Minibinder replacements against a MerR family regulator

A lone tryptophan sits among leucines, methionines and phenylalanines in the largely helical site considered here. The target is a MerR family transcriptional regulator from a Chloroflexota bacterium, possibly just one domain of it, and the binder has 63 residues.

Target sequence: MTNLPQDEPLFQISVVSKIIGIHQQTIRSYERMGFVRPARSNGNTRLFSSRDIDQIGQIVSWISDLGLNLAGVEVMLRMQTQINDLETKTRSLEEENARLRQQIDPPNSHRMDNDDDQEFGANFLKRFQ

Starting binder: DDKAKRRLFERLLSKAKEFLRAFRKSGQSPKAISKVKEYFVSAFREAFGSDDTKEFKRILMSQ

In silico complex, binder last:
């Protein structure tokens, strides 16, 4: 599954407001705070991706379900960034490991000890995406 | 292996404690802090299963 459809900027702010059920001004304030960064069309119209919509929905859920203030939302977004960075590093290490195995020990390997540890951590980290 | 899983458990617990301290510094209500703890426990349970989750929850709730 590729992530290109999730990152494609497709939705105007009015559609996002209807989908999430919040006012457009709230969405604009999230942009000003840096919580989301939608693309701009040639006419300077905000275009949101599915990933942007998911993030706005997540922020709304943190406020409504957990009772976080906006400073707490910033903490959650910092945590999400750290999790994303760890996932990226894990993926890079997995790719390097596979490349090194092709050079040294062409594969019939059934030993996946390091892969199990990385998969365990990656599964936990997905919860925070 | 069990040693690698234990190290990952301790790293995740340490991170959860770090973020709890950040939430306390951000001025959250006690109710919000309690809900954040449960949010972390739920995420941990989804990834690790029930036995390790009991220990994670016990330690985190005491924070």
């Amino acid at each position: 599954m590729t992530n290109l459809p999730q990152d494609e900027p497709l939705f105007q702010i009015s559609v996002v407001s209807k989908i999430i059920g919040i006012h457009q001004q709230t969405i604009r304030s999230y942009e000003r705070m840096g919580f989301v960064r939608p693309a701009r069309s040639n006419g300077n119209t905000r275009l949101f991706s599915s990933r942007d919509i998911d993030q706005i929905g997540q922020i709304v859920s943190w406020i409504s379900d957990l009772g976080l203030n906006l400073a707490g939302v910033e903490v959650m977004l910092r945590m999400q960034t750290q999790i994303n960075d760890l996932e990226t590093k894990t993926r890079s290490l997995e790719e390097e490991n596979a490349r090194l195995r092709q050079q040294i020990d062409p594969p019939n390997s059934h030993r996946m000890d390091n892969d199990d540890d990385q998969e365990f951590g990656a599964n936990f980290l997905k919860r925070f995406q | 292996d069990d040693k690698a899983k234990r190290r990952l458990f301790e790293r995740l617990l340490s991170k959860a404690k770090e973020f709890l301290r950040a939430f306390r510094k951000s001025g959250q209500s006690p109710k919000a802090i309690s809900k954040v703890k449960e949010y972390f426990v739920s995420a941990f349970r989804e990834a690790f299963g029930s036995d390790d989750t009991k220990e994670f929850k016990r330690i985190l709730m005491s924070q």

All structures and binding changes here are computed, not measured. Each mutant is made from and compared with the template, the best design so far. Replacements are always in the binder.

1. Binder K35, in helix 2, packs against target L66. What is the verdict on K to E at position 35? Prediction: unfavourable, with weaker binding. E35 still reaches L66, so the likely cost is the reversed charge, which may sit badly near target D65.

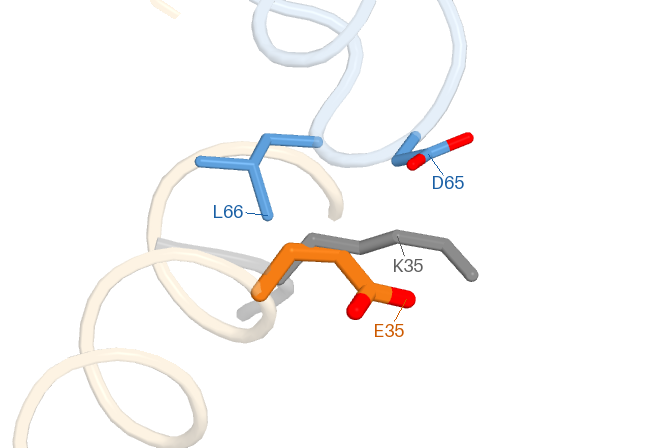
K to E at position 35 beside target D65 and L66, with the old side chain gray, the new one orange and target residues blue. In every panel, a dashed line is a polar contact in that particular model; only those that persist from model to model count as bonds in the text.

2. A22, in helix 1, rests on target V75, and F40, in helix 2, on target M79 and F128. How would you characterise A to V at position 22 with F to Y at position 40? Prediction: severely impaired binding. The mutant has no reliable placement on the target. Both replacements add bulk at hydrophobic contacts, so crowding is plausible, but this pair cannot show which is responsible.

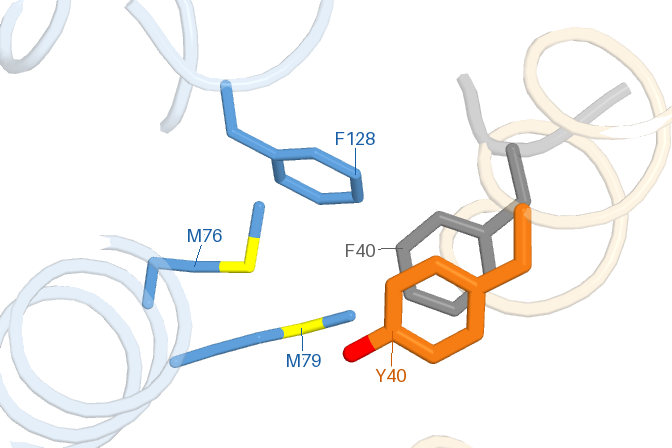
F to Y at position 40, with target M76, M79 and F128.

3. F19, in helix 1, lies against target M79 and Q82, while V36, in helix 2, grazes target L68. Is F to Y at position 19 with V to A at position 36 an improvement? Prediction: no, a large step backward. No trustworthy binding arrangement emerges. The new hydroxyl may be poorly accommodated, or the smaller alanine may loosen the binder's own packing.

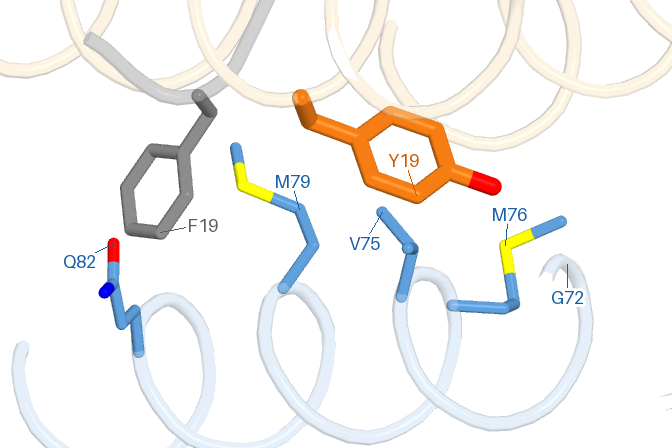
F to Y at position 19, with target V75, M76, M79 and Q82.

4. K5, early in helix 1, contacts target F120, and A22 contacts target V75. What is the verdict on K to N at position 5 with A to P at position 22? Prediction: unfavourable, with weaker binding and an uncertain position on the target. Proline lacks the backbone NH that a helix needs, making it the natural suspect, although the asparagine could contribute.

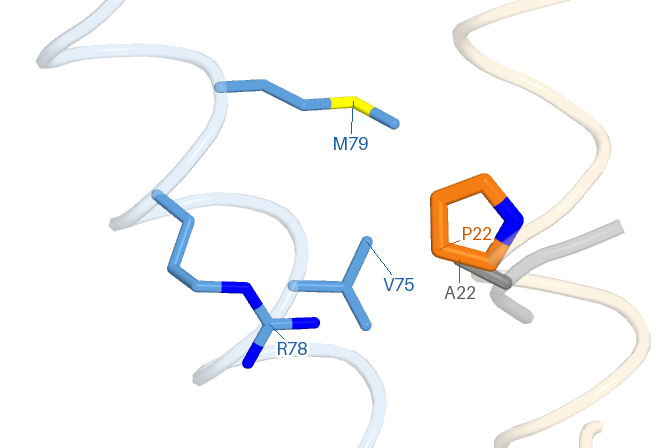
A to P at position 22, with target V75, R78 and M79.

5. S42, in helix 2, hydrogen-bonds to target R127. How would you characterise S to A at position 42? Prediction: essentially unchanged binding. Alanine only brushes R127, and binder A47 loses its contact with target F124. The hydrogen bond seems to be worth little, perhaps because water can serve the arginine equally well. The template keeps S42.

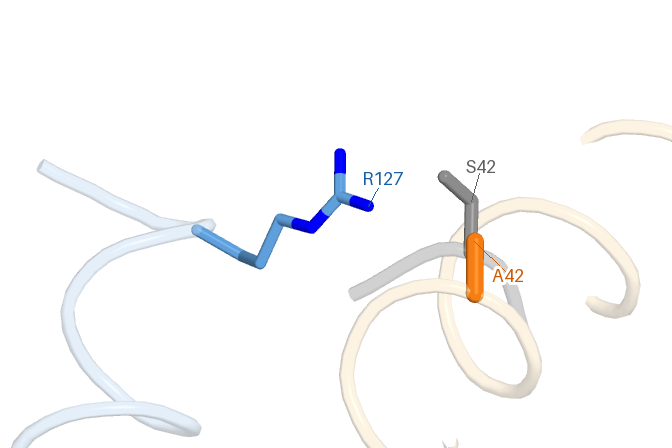
S to A at position 42, with target R127.

6. F19 packs against target M79 and Q82, and V36 just reaches target L68. Does F to D at position 19 with V to S at position 36 improve on the template? Prediction: no, a step backward. D19 contacts target V75 and M79 and forms a salt bridge with target R78, while S36 skims target L66, L68 and M76. The binder shifts: its L8 and L12 leave target F120 and F124 for target L86, and its G27 loses a backbone hydrogen bond to target N69. The salt bridge apparently cannot offset the cost of two polar replacements near hydrophobic surface.

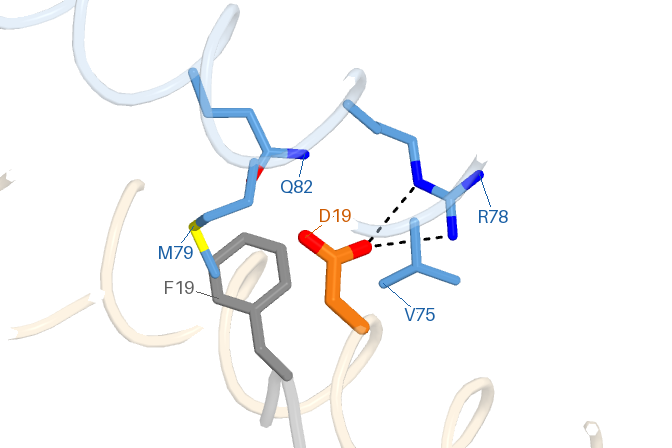
F to D at position 19, with target V75, R78, M79 and Q82.

7. F23, in helix 1, nestles among target L68, G72, V75 and M76. What is the verdict on F to R at position 23? Prediction: strongly unfavourable, with much weaker binding. The mutant finds no convincing fit. A flat, nonpolar ring suits the hollow beside a glycine, whereas arginine would probably bury a charge with no partner.

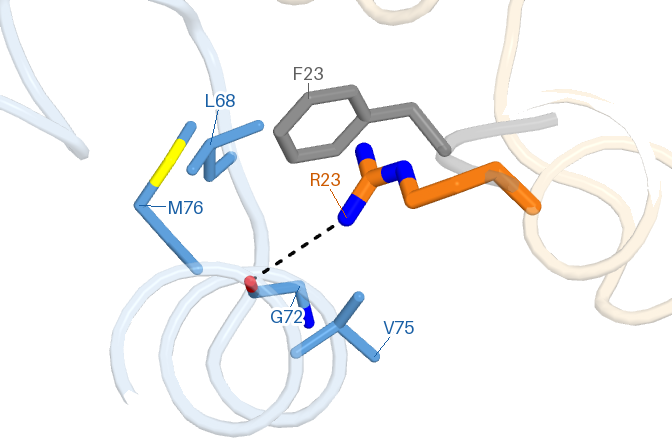
F to R at position 23, with target L68, G72, V75 and M76.

8. S26, at the end of helix 1, touches target A71 and hydrogen-bonds through its backbone to target N69. How would you characterise S to A at position 26? Prediction: improved binding. Both contacts persist, so they do not explain the gain. Alanine may stabilise the helix and make a better nonpolar neighbour for A71. This mutant becomes the template.

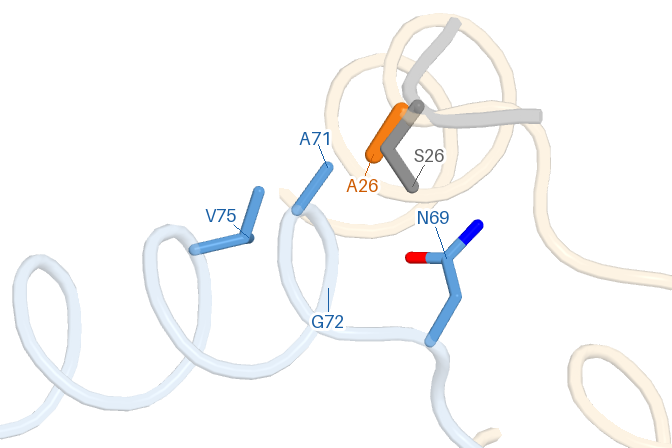
S to A at position 26, with target N69, A71, G72 and V75.

9. A32, in helix 2, lightly touches target L66, G67 and L68. Is A to S at position 32 an improvement? Prediction: yes, an improvement. Serine hydrogen-bonds to the backbone of L66 and G67, and binder Q28 gains a hydrogen bond to the G67 backbone too. A small hydroxyl seems well suited to the exposed peptide groups where the target's helix turns into a loop. S32 is carried forward.

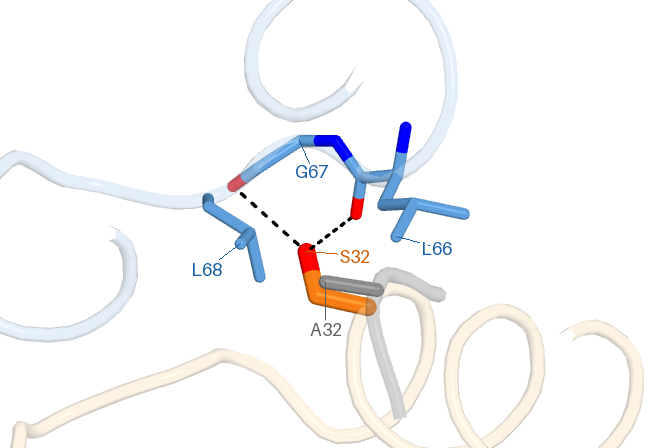
A to S at position 32, with target L66, G67 and L68.

10. K3, in helix 1, has no lasting target contact, while F19 lies against target M79 and Q82. What is the verdict on K to E at position 3 with F to A at position 19? Prediction: favourable, as binding improves. E3 also stays clear of the target, and A19 only grazes target V75 and M79. Binder Y39 now packs against target W62, and binder F40 against target M76. Binder K15 trades its hydrogen bond with target Q82 for packing. Removing the ring may let helix 2 settle closer, though the charge change could also matter. Both replacements enter the template.

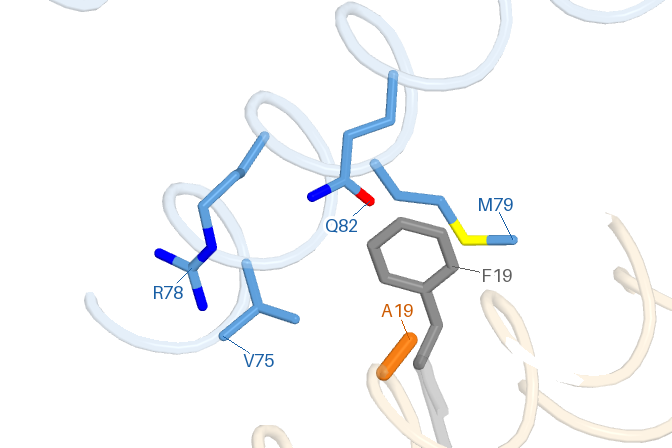
F to A at position 19, with target V75, R78, M79 and Q82.

11. S32 hydrogen-bonds to the backbone of target L66 and G67. How would you characterise S to W at position 32? Prediction: severely impaired binding. No dependable complex is found. Alanine and serine both fit here, so the indole is probably too large for the space against the loop.

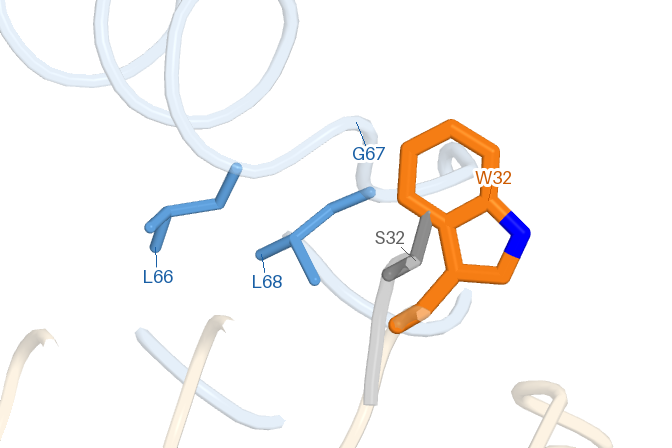
S to W at position 32, with target L66, G67 and L68.

12. K35 still packs against target L66. Does K to L at position 35 improve on the template? Prediction: no, roughly equal. Leucine keeps that contact, binder A43 gains one with target F124, and binder Y39 stops packing against target W62. A positive charge appears unnecessary, which suggests that the earlier glutamate suffered from its negative charge. K35 stays.

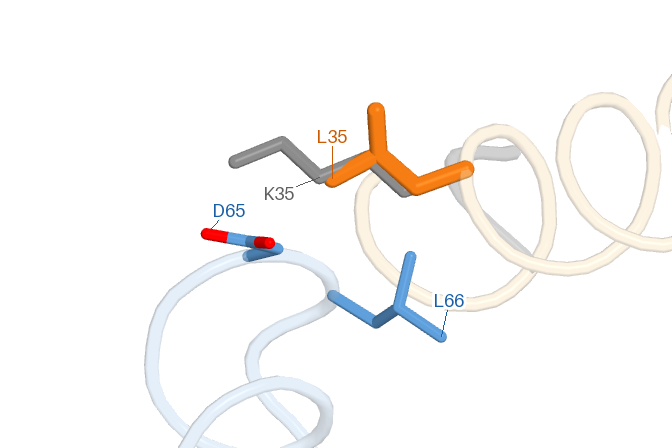
K to L at position 35, with target D65 and L66.

13. A22 rests on target V75. What is the verdict on A to V at position 22, this time alone? Prediction: strongly unfavourable, with much weaker binding. Valine still contacts V75, but its branched side chain may hold the helices apart, and it favours helical structure less than alanine. This replacement could account for the second mutant's result, leaving tyrosine at position 40 unresolved.

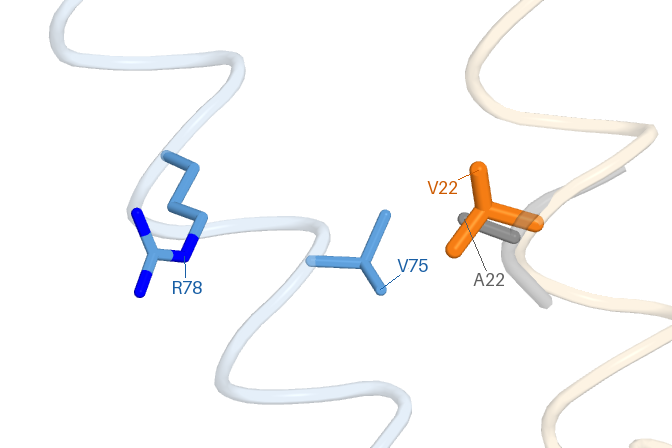
A to V at position 22, with target V75 and R78.

14. A19 makes only glancing contact with target V75 and M79. How would you characterise A to Q at position 19? Prediction: severely impaired binding. Glutamine packs against M79, binder K15 reverts from packing to hydrogen bonding with target Q82, and binder R11 loses target L86. A longer, polar side chain may disturb the seating of helix 1 on this hydrophobic patch, consistent with the tyrosine and aspartate mutants.

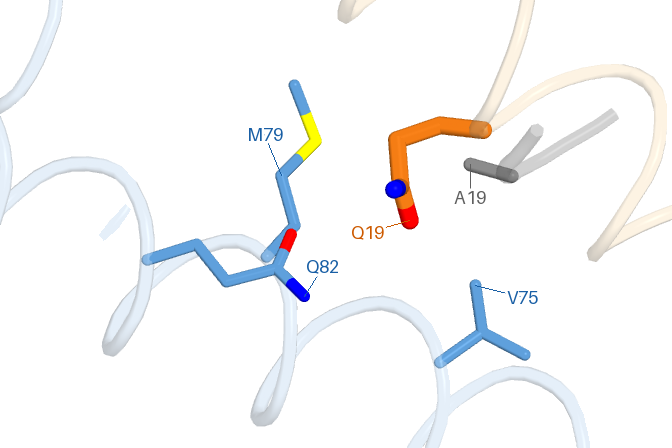
A to Q at position 19, with target V75, M79 and Q82.

15. L8, in helix 1, brushes target L86. Y39 packs against target W62, L66 and M76 and hydrogen-bonds to W62. Is L to H at position 8 with Y to W at position 39 an improvement? Prediction: no, a step backward. H8 gains a hydrogen bond to target E87, while W39 keeps the packing but loses the hydrogen bond to W62. The missing tyrosine hydroxyl is a plausible cause, though neither replacement is tested alone.

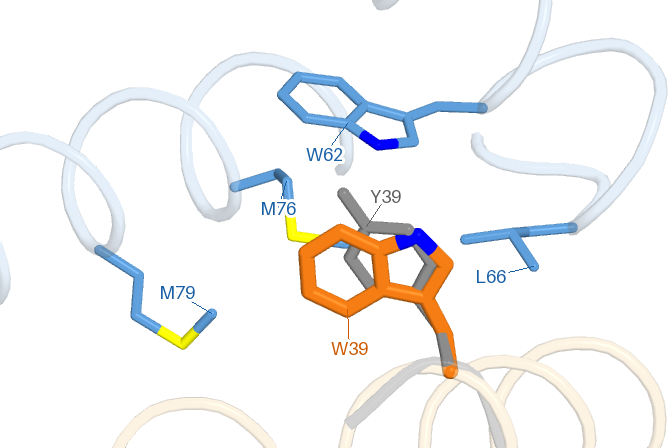
Y to W at position 39, with the old binder overlaid on the new pose beside target W62, L66, M76 and M79.

16. A43, in helix 2, packs against target R127. What is the verdict on A to V at position 43? Prediction: neutral, with binding about unchanged. Valine keeps R127 and also reaches target F124. There seems to be room here, but filling it brings no clear benefit, and A43 stays.

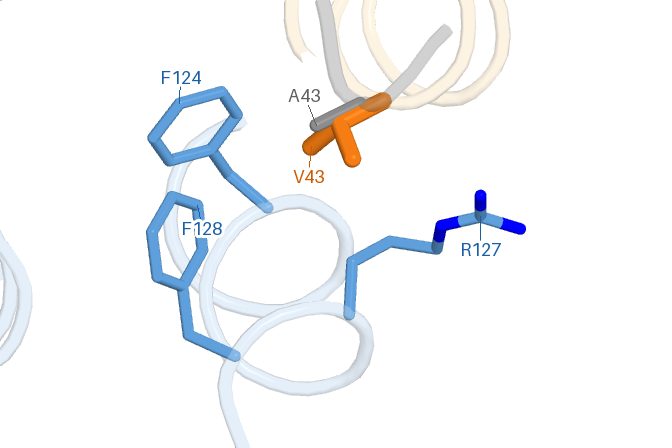
A to V at position 43, with target F124, R127 and F128.

The best design is the tenth mutant, which carries K to E at position 3, F to A at position 19, S to A at position 26 and A to S at position 32. Its predicted binding is far better than the starting binder's, and its interface is modelled with confidence.

Final binder: DDEAKRRLFERLLSKAKEALRAFRKAGQSPKSISKVKEYFVSAFREAFGSDDTKEFKRILMSQ

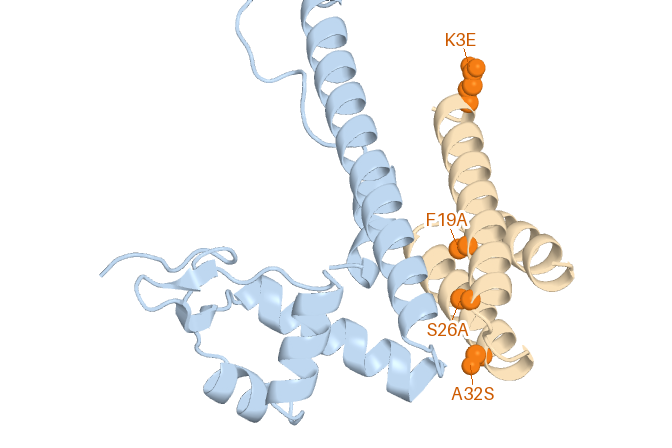
The final complex, with the target pale blue, the binder pale orange and side chains that differ from the start as orange spheres.

The predictions favour a hydrophobic centre flanked by small side chains. Binder F23 fills the hollow formed by target L68, G72, V75 and M76, F40 covers target M76 and M79, and Y39 offers both a ring and a hydrogen bond to target W62. Alanine is favoured at binder positions 19, 22 and 26, facing the target helix that carries A71, V75 and M79. At the target loop, the preference is for binder Q28 and a small serine at position 32 to hydrogen-bond with the backbone.

The edges look more forgiving, accepting lysine or leucine at binder position 35, serine or alanine at 42, and alanine or valine at 43. The predictions argue against arginine at 23, valine or proline at 22, polar side chains at 19, a bulky one at 32 and a negative charge at 35.